How a nanobody meets a loop surface on RimM

The target is the ribosome maturation factor RimM from Desulfobulbales, a protein that helps assemble the small ribosomal subunit; the stretch used here may be only one domain of it. The binder is a nanobody of 126 residues. Both chains are numbered sequentially from their first residue, so the nanobody numbers don't follow an antibody scheme.

Target sequence: MAPQYPYPAEKFSLVGRVTKSHGLKGEIKVLPLQGDTEEFINYGRVALVATDGRMTELLDIVRWRAQGRQVILKLATIDNKSEADLTAGMGVLCNRHDLPVAAENSSGRELVGLEMLTVDNKVVGIIEAVSHTGAHPIMIVRDNGEEFLIPLVDDIIVDRQGSRLIIDPPPGLLDINRA
Starting binder sequence: QVQLQESGGGLVQAGGSLRLSCAASGGKFVISAMAWFRQAPGKAREFAAGINLLDDTTDYEDSVKGRFTISRDNAKNTMYLQMNSLKPEDTAVYYCAALETYTEPVPRNPEDYDYWGKGTQVTVSS

Co-folded model of the target and the binder:
Amino acid sequence: MAPQYPYPAEKFSLVGRVTKSHGLKGEIKVLPLQGDTEEFINYGRVALVATDGRMTELLDIVRWRAQGRQVILKLATIDNKSEADLTAGMGVLCNRHDLPVAAENSSGRELVGLEMLTVDNKVVGIIEAVSHTGAHPIMIVRDNGEEFLIPLVDDIIVDRQGSRLIIDPPPGLLDINRA
Amino acid sequence: QVQLQESGGGLVQAGGSLRLSCAASGGKFVISAMAWFRQAPGKAREFAAGINLLDDTTDYEDSVKGRFTISRDNAKNTMYLQMNSLKPEDTAVYYCAALETYTEPVPRNPEDYDYWGKGTQVTVSS
């Protein structure tokens, strides 16, 4: 039986539940309660609500990425493991006004989880997140602990084949955009 | 944790107006509701007006409806009570109360509120 959270449903939608902290720098794991992990591209800010109805302010999502059926979020103001641990079991609320806005944005969310390959069939890694904090969306791709930052731009994307995204990067891109 | 500071009370002639303020500070969570209660001499503390800060719904006790208006400053956890057309029967100590737990509707029972101010005297002369 899932926990229930009191909140004003006219203003907020319950979109997830915090399952646990992740890492040492304030990340949290969230199980989506509406849609799948890709819905989180549509939320710019979320609030956390306890089962007793206390809630935080809306907090900026600094970054997010899919991990299996869950999402790893970094929220503004939650910066270490001790703070993240206190969020376990809390509900994740988004402002209802924000839901329609995300439908208009070109989203990279459907790309999270795909394997990225070059046109030469060289494996780059798994797309773990799409960051929207810069001038362009950036795909964050992980391979065996290495992290690559690949711009999400039309000039680079060649094709999507099921669970694979095929890219044709400019020469040297994979060598200089290591995170 | 949450501290409440009232201001704006005083002496006023019947038919006059006063505006009470209550500023909230501290606490780790948002304040979900704030309310004004009043206590006349020899009487129990009674609900006057309340506001839910998360959804902006308001509630008024019947004897003040139409004369009192509760409002808030969107940028701060500050609540106001504009009291117009004051009557001698409005003479009381007015208390600000706050609650961090979301409930619907705004509670009228003083025991449901977690934090209280010290009160401000309102005296309405004939």
């Amino acid at each position: 039986m899932a926990p229930q959270y009191p909140y004003p449903a006219e203003k907020f939608s319950l979109v997830g539940r915090v399952t646990k902290s992740h890492g040492l720098k304030g990340e949290i794991k969230v199980l989506p309660l509406q849609g799948d992990t890709e819905e989180f591209i549509n939320y710019g800010r979320v609030a956390l609500v306890a089962t007793d109805g206390r809630m935080t302010e809306l907090l900026d999502i600094v970054r997010w990425r899919a991990q299996g059926r869950q999402v790893i979020l970094k929220l503004a103001t939650i910066d270490n493991k001790s703070e993240a641990d206190l969020t376990a079991g809390m509900g994740v609320l988004c402002n209802r006004h924000d839901l329609p806005v995300a439908a208009e944005n070109s989203s990279g969310r459907e790309l999270v989880g795909l394997e990225m390959l070059t046109v030469d069939n060289k494996v780059v890694g798994i797309i773990e997140a799409v960051s929207h904090t810069g001038a362009h969306p950036i795909m964050i791709v992980r391979d065996n602990g290495e992290e690559f930052l690949i711009p999400l731009v039309d000039d680079i994307i060649v094709d999507r084949q099921g669970s694979r995204l095929i890219i044709d990067p400019p020469p040297g891109l994979l060598d200089i955009n290591r995170a | 944790q949450v501290q409440l500071q009232e201001s704006g009370g005083g002496l006023v002639q019947a038919g006059g107006s006063l505006r009470l303020s209550c500023a909230a500070s501290g606490g780790k969570f948002v304040i979900s509701a704030m309310a004004w209660f009043r206590q006349a001499p020899g009487k129990a503390r009674e609900f006057a007006a309340g506001i839910n800060l998360l959804d902006d719904t308001t509630d008024y006790e019947d004897s003040v409806k139409g004369r009192f208006t509760i409002s808030r400053d969107n940028a701060k956890n500050t609540m106001y009570l504009q009291m117009n057309s004051l009557k001698p029967e409005d003479t009381a100590v007015y208390y600000c109360a706050a609650l961090e737990t979301y409930t619907e509707p705004v509670p009228r029972n003083p025991e449901d509120y977690d934090y209280w101010g010290k009160g401000t005297q309102v005296t309405v002369s004939s």

The nanobody sits against two loop stretches of the target. One includes Pro6, Tyr7, Pro8 and Lys11; the other runs from Gly53 to Glu57. From CDR1, the binder's Phe29 rests on the target's Arg54 and Met55, while its Val30 touches Met55 and Glu57 and shares a backbone-to-backbone hydrogen bond with Met55. From CDR2, the binder's Leu54 meets Pro8 and Met55, and its Asp56 forms a salt bridge with Lys11. From CDR3, the binder's Glu100 lies on Arg54, and its Tyr102 covers Pro6, Tyr7 and Pro8 while its backbone hydrogen-bonds to that of Gly53.

Every structure here is a model, and every shift in binding is a computed estimate, not a laboratory result. Each round changes the parent sequence, meaning the best design so far, and is compared with it.

Start in CDR2, where the binder's Leu54 touches the target's Pro8 and Met55. What happens to binding if we go with L54F? It improves, according to the prediction, and Phe54 joins the parent sequence. The new side chain still meets Pro8 and Met55 and now reaches Lys11 and Phe12, while the residue's backbone hydrogen-bonds to Lys11. The likely reason is size: a broad aromatic ring covers more of this largely nonpolar patch than leucine does.

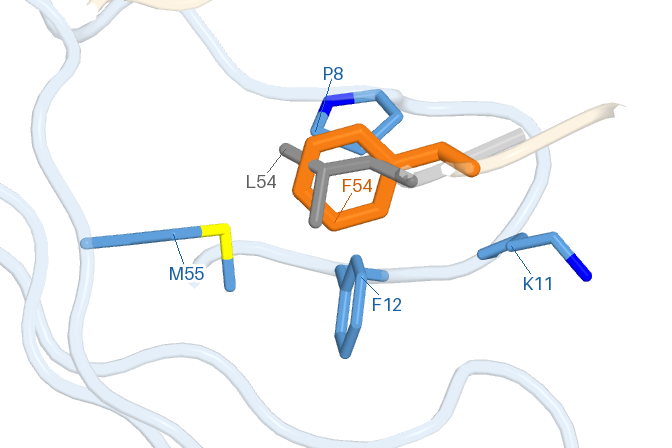
L54F in close-up, with the old side chain in gray, the new one in orange, and the target's Pro8, Lys11, Phe12 and Met55 in blue. Only one of the repeated predictions is pictured each time, with dashes for its possible hydrogen bonds; the text counts only contacts that most of the models share.

Stay at that position. The binder's Phe54 now touches the target's Pro8, Lys11, Phe12 and Met55. Would F54I likely compromise the hold of the binder on the target? Yes, the model expects a weaker hold, so Phe54 stays. Ile54 keeps Pro8 and the backbone hydrogen bond to Lys11, but its side chain loses touch with Lys11, Phe12 and Met55. Isoleucine is probably too small to span the patch.

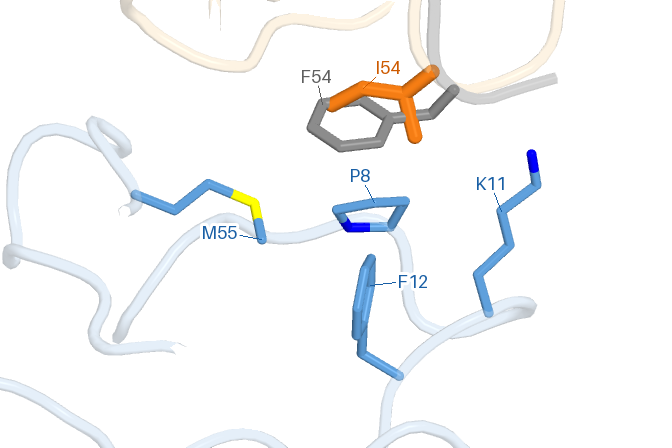
F54I in close-up, with the target's Pro8, Lys11, Phe12 and Met55.

Suppose the ring is kept and a hydroxyl added. The binder's Phe54 has the same four target neighbors as before. What happens to binding of the target when the binder carries F54Y? Binding probably deteriorates, and the parent sequence is unchanged. Tyr54 still touches Pro8, Lys11, Phe12 and Met55, but the backbone hydrogen bond to Lys11 is gone. Elsewhere, the binder's Val30 loses Thr56 and its Glu100 loses Arg54. One plausible reason is that the polar hydroxyl is less at home than plain phenylalanine in this greasy setting.

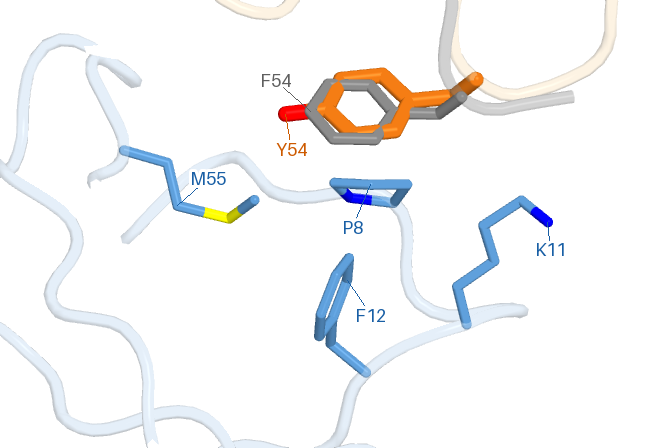
F54Y in close-up, with the target's Pro8, Lys11, Phe12 and Met55.

Move to CDR3. The binder's Thr101 only grazes the target's Asp52, Gly53 and Arg54. Tighter or looser binding after T101G? Neither, really; the predicted binding is about level, and Thr101 remains. Gly101 makes the same light contacts. Around it, the binder's Asp114 picks up a salt bridge with Arg54, while its Val30 loses Thr56. Since threonine's side chain does little here, removing it probably costs little.

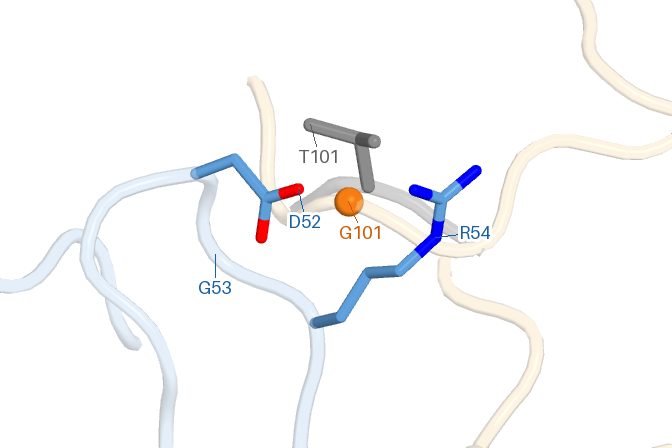
T101G in close-up, with the target's Asp52, Gly53 and Arg54.

Back in CDR2, the binder's Asp55 has only a slight contact with the target's Lys11. What happens to binding if we go with D55Y? It improves in the computed ranking, and Tyr55 is carried forward alongside Phe54. The new side chain lies against Pro8, Glu10 and Lys11 and hydrogen-bonds to the backbone of Ala9 and Glu10, though the neighboring Phe54 gives up its contact with Lys11. Tyrosine probably suits the spot because it offers both a large ring and a polar hydroxyl, where aspartate is short and charged.

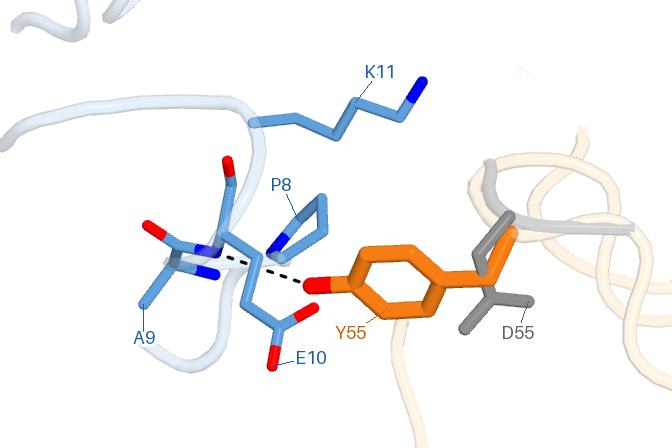
D55Y in close-up, with the target's Pro8, Ala9, Glu10 and Lys11.

Now CDR1. The binder's Val30 touches the target's Glu57 and shares a backbone-to-backbone hydrogen bond with Met55. Would V30S likely compromise the hold of the binder on the target? Yes, the predicted hold weakens, so Val30 stays. Ser30 keeps the backbone bond and even adds side-chain hydrogen bonds, one to the backbone of Thr56 and one to Glu57. Those additions apparently don't make up for the nonpolar bulk that valine supplies.

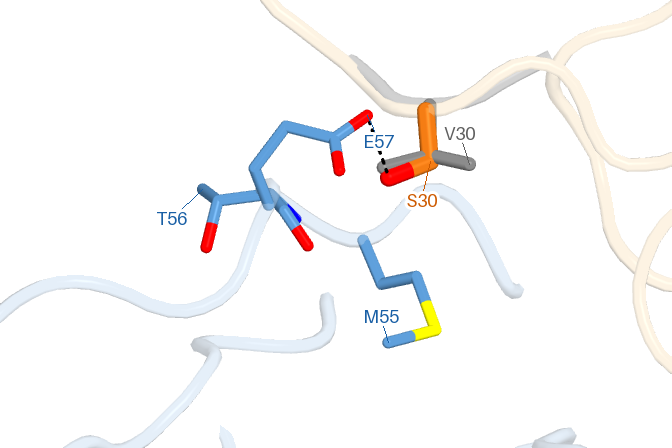
V30S in close-up, with the target's Met55, Thr56 and Glu57.

Return to the binder's Thr101, which still has only light contact with the target's Asp52, Gly53 and Arg54. What happens to binding of the target when the binder carries T101K? Binding probably improves, and Lys101 enters the parent sequence. It lies against Asp52 and Arg54, and the binder's Tyr102 gains contact with Gly53. Lysine's positive charge sits near that of Arg54, which should be unfavorable; its longer reach and the attraction of nearby Asp52 may outweigh that.

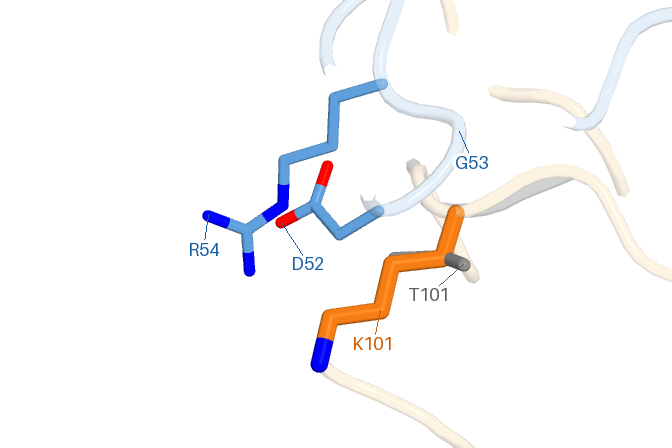
T101K in close-up, with the target's Asp52, Gly53 and Arg54.

If reach matters, a bulky ring is worth asking about. The binder's Lys101 now touches the target's Asp52 and Arg54. Tighter or looser binding after K101W? Looser, by the model's estimate, and Lys101 is kept. Trp101 rests on Gly53 instead of Asp52 and Arg54, while the binder's Val30 loses Met55 and its Tyr102 loses Gly53. A large, mostly nonpolar ring seems a poor replacement for a charged chain beside these polar neighbors.

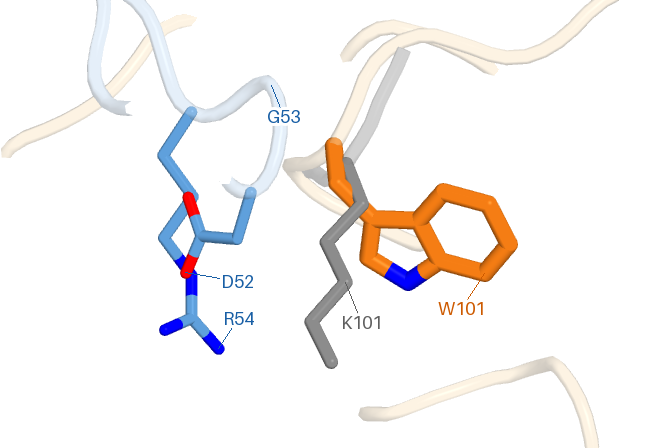
K101W in close-up, with the target's Asp52, Gly53 and Arg54.

Next door, the binder's Tyr102 covers the target's Pro6, Tyr7, Pro8 and Gly53, and its backbone hydrogen-bonds to that of Gly53. What happens to binding if we go with Y102G? It gets much weaker in the prediction, and Tyr102 stays. Gly102 retains only the backbone hydrogen bond. The disturbance spreads: the binder's Tyr55 loses its hydrogen bonds to the backbone of Ala9 and Glu10, and its Lys101 loses Arg54. Glycine has no side chain to cover the proline- and tyrosine-rich surface, which probably accounts for much of the drop.

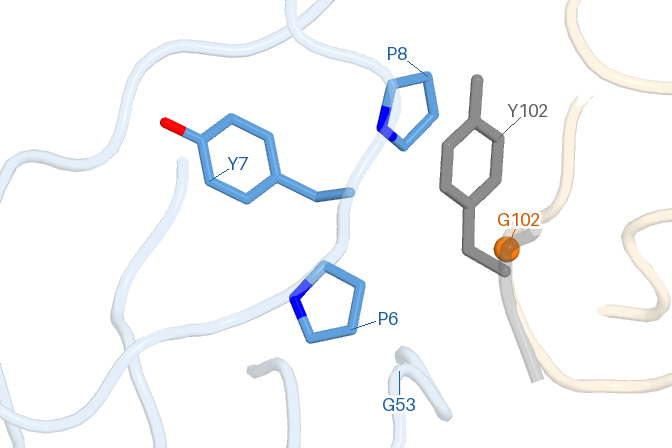
Y102G in close-up, with the target's Pro6, Tyr7, Pro8 and Gly53.

In CDR1, the binder's Phe29 touches the target's Arg54, Met55 and Thr56. Would F29W likely compromise the hold of the binder on the target? Unlikely; the predicted hold stays about the same, and Phe29 remains in the parent sequence. Trp29 keeps all three neighbors and adds Met90. Phenylalanine probably already does most of the useful covering here, so the extra ring area brings no clear gain.

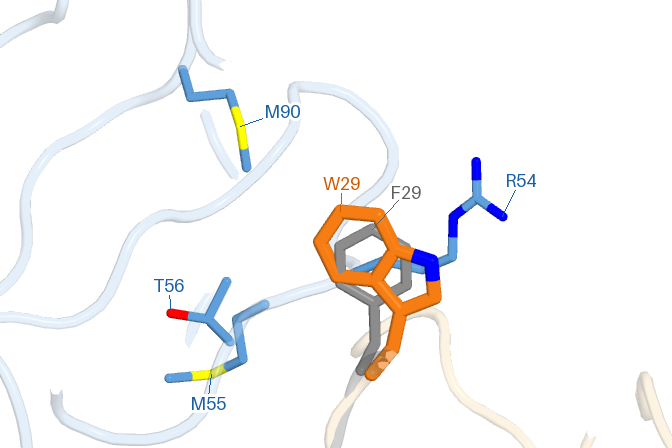
F29W in close-up, with the target's Arg54, Met55, Thr56 and Met90.

Consider the binder's Lys101 again, lying against the target's Asp52 and Arg54. What happens to binding of the target when the binder carries K101I? Binding probably deteriorates, so lysine holds its place. Ile101 has only faint contact with Asp52, Gly53 and Arg54, and the binder loses two other contacts, Val30 with Met55 and Tyr102 with Gly53. A shorter, uncharged side chain likely gives up both lysine's reach and its attraction to Asp52.

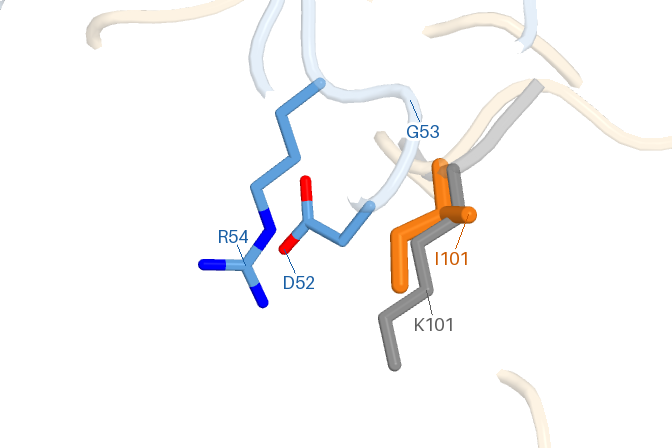
K101I in close-up, with the target's Asp52, Gly53 and Arg54.

Further along CDR3, the binder's Asp114 forms a salt bridge with the target's Arg54. Tighter or looser binding after D114G? Neither, really; the computed result is roughly level, and Asp114 is retained. Gly114 has no lasting contact with the target, so the salt bridge is gone. It probably adds little to the predicted binding, perhaps because pulling charged groups out of water offsets much of their attraction.

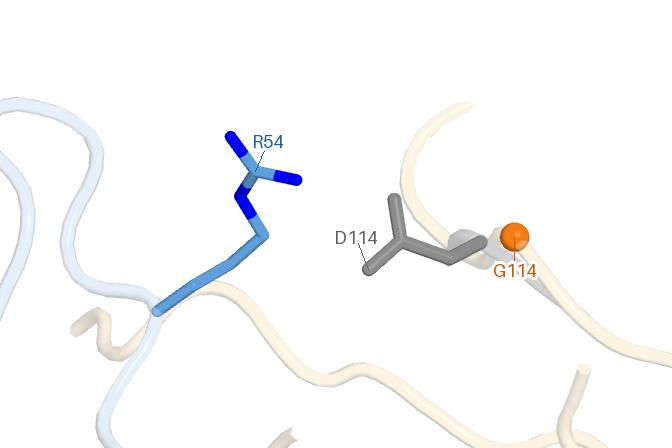
D114G in close-up, with the target's Arg54.

An earlier mutation can be asked again now that Tyr55 and Lys101 are in place. The binder's Phe54 touches the target's Pro8, Phe12 and Met55, with its backbone hydrogen-bonded to Lys11. What happens to binding if we go with F54I? It gets weaker, the model suggests, and Phe54 stays. Ile54 keeps Pro8 and the backbone bond but loses Phe12 and Met55. Nearby, the binder's Tyr55 loses its hydrogen bond to the backbone of Ala9, and its Tyr102 loses Gly53. The smaller side chain again seems to leave the patch partly uncovered.

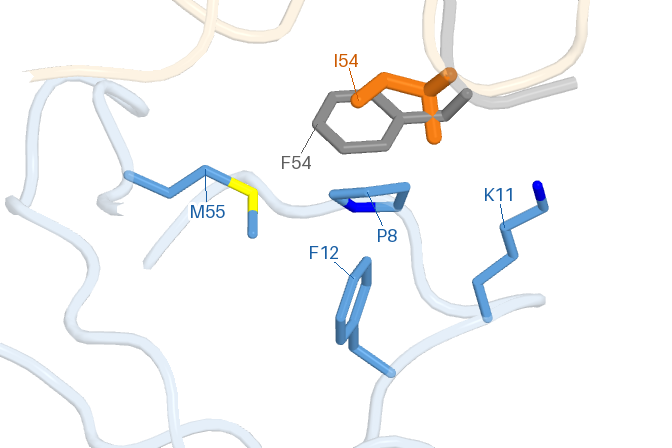
F54I in close-up in the later parent sequence, with the target's Pro8, Lys11, Phe12 and Met55.

Could a nonpolar side chain without a ring serve at position 102? The binder's Tyr102 still covers the target's Pro6, Tyr7, Pro8 and Gly53, with its backbone bonded to Gly53. Would Y102L likely compromise the hold of the binder on the target? Yes, and by a wide margin in the prediction; Tyr102 remains. Leu102 touches only Tyr7 and Pro8, and the backbone bond is lost. The binder's Phe54 also loses Phe12, and its Tyr55 swaps its backbone hydrogen bonds for one to the side chain of Glu10. Leucine probably lacks the flat aromatic surface that suits these prolines and Tyr7.

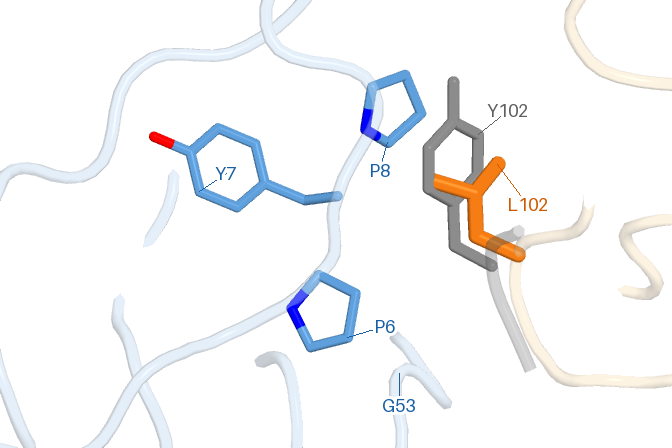
Y102L in close-up, with the target's Pro6, Tyr7, Pro8 and Gly53.

Finally, the binder's Lys101 against the target's Asp52 and Arg54. What happens to binding of the target when the binder carries K101L? Binding probably deteriorates sharply, so Lys101 is kept. Leu101 touches the same two residues, yet the binder's Tyr55 loses its hydrogen bond to the backbone of Ala9 and its Tyr102 loses Gly53. Leucine's lack of charge beside Asp52 may matter, but the contacts alone don't explain so large a drop.

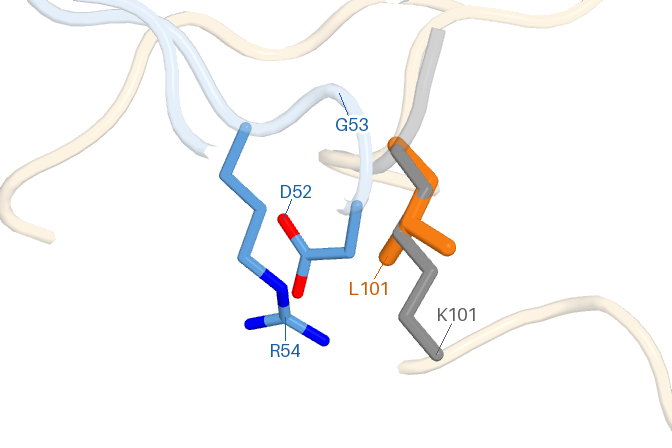
K101L in close-up, with the target's Asp52, Gly53 and Arg54.

The best design overall is therefore the starting nanobody carrying L54F/D55Y/T101K, and its predicted binding is far better than the starting design's.

Final binder sequence: QVQLQESGGGLVQAGGSLRLSCAASGGKFVISAMAWFRQAPGKAREFAAGINLFYDTTDYEDSVKGRFTISRDNAKNTMYLQMNSLKPEDTAVYYCAALEKYTEPVPRNPEDYDYWGKGTQVTVSS

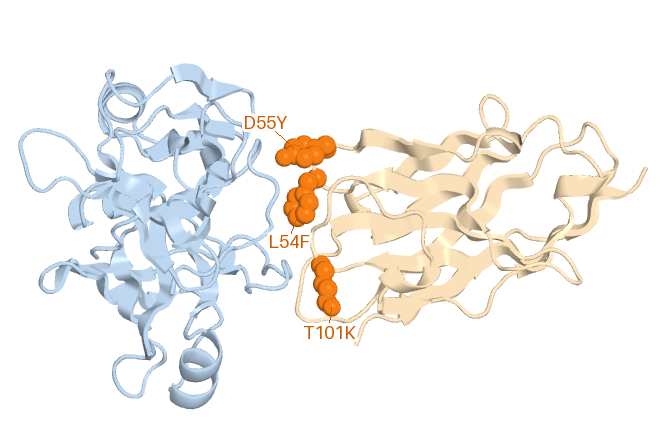
The whole final complex, with the target in pale blue, the binder in pale orange, and the side chains that differ from the start shown as orange spheres.

What does this target want from a binder? The predictions favor an aromatic side chain at binder position 102, over the target's Pro6, Tyr7 and Pro8; both glycine and leucine there cost a great deal. At position 54, they favor phenylalanine against Pro8, Phe12 and Met55. Leucine and isoleucine do less well, and so does tyrosine, so both ring size and a nonpolar character seem to count.

At position 55, tyrosine is preferred to aspartate, with its ring near Pro8 and Lys11 and its side chain hydrogen-bonding to the backbone of Ala9 and Glu10. At position 101, a long, positively charged lysine is preferred beside Asp52, even with Arg54 close by. Threonine is weaker, with glycine about equal to it, and tryptophan, isoleucine and leucine all fall short of lysine.

At position 30, valine is favored over serine, a reminder that extra hydrogen bonds need not repay lost nonpolar contact. Position 29 accepts phenylalanine or tryptophan about equally, and the salt bridge from Asp114 to Arg54 looks dispensable. The predictions advise against shrinking the side chains at 54 and 102, or putting a greasy one at 101. Whether the nanobody really binds RimM remains unknown until it is tested.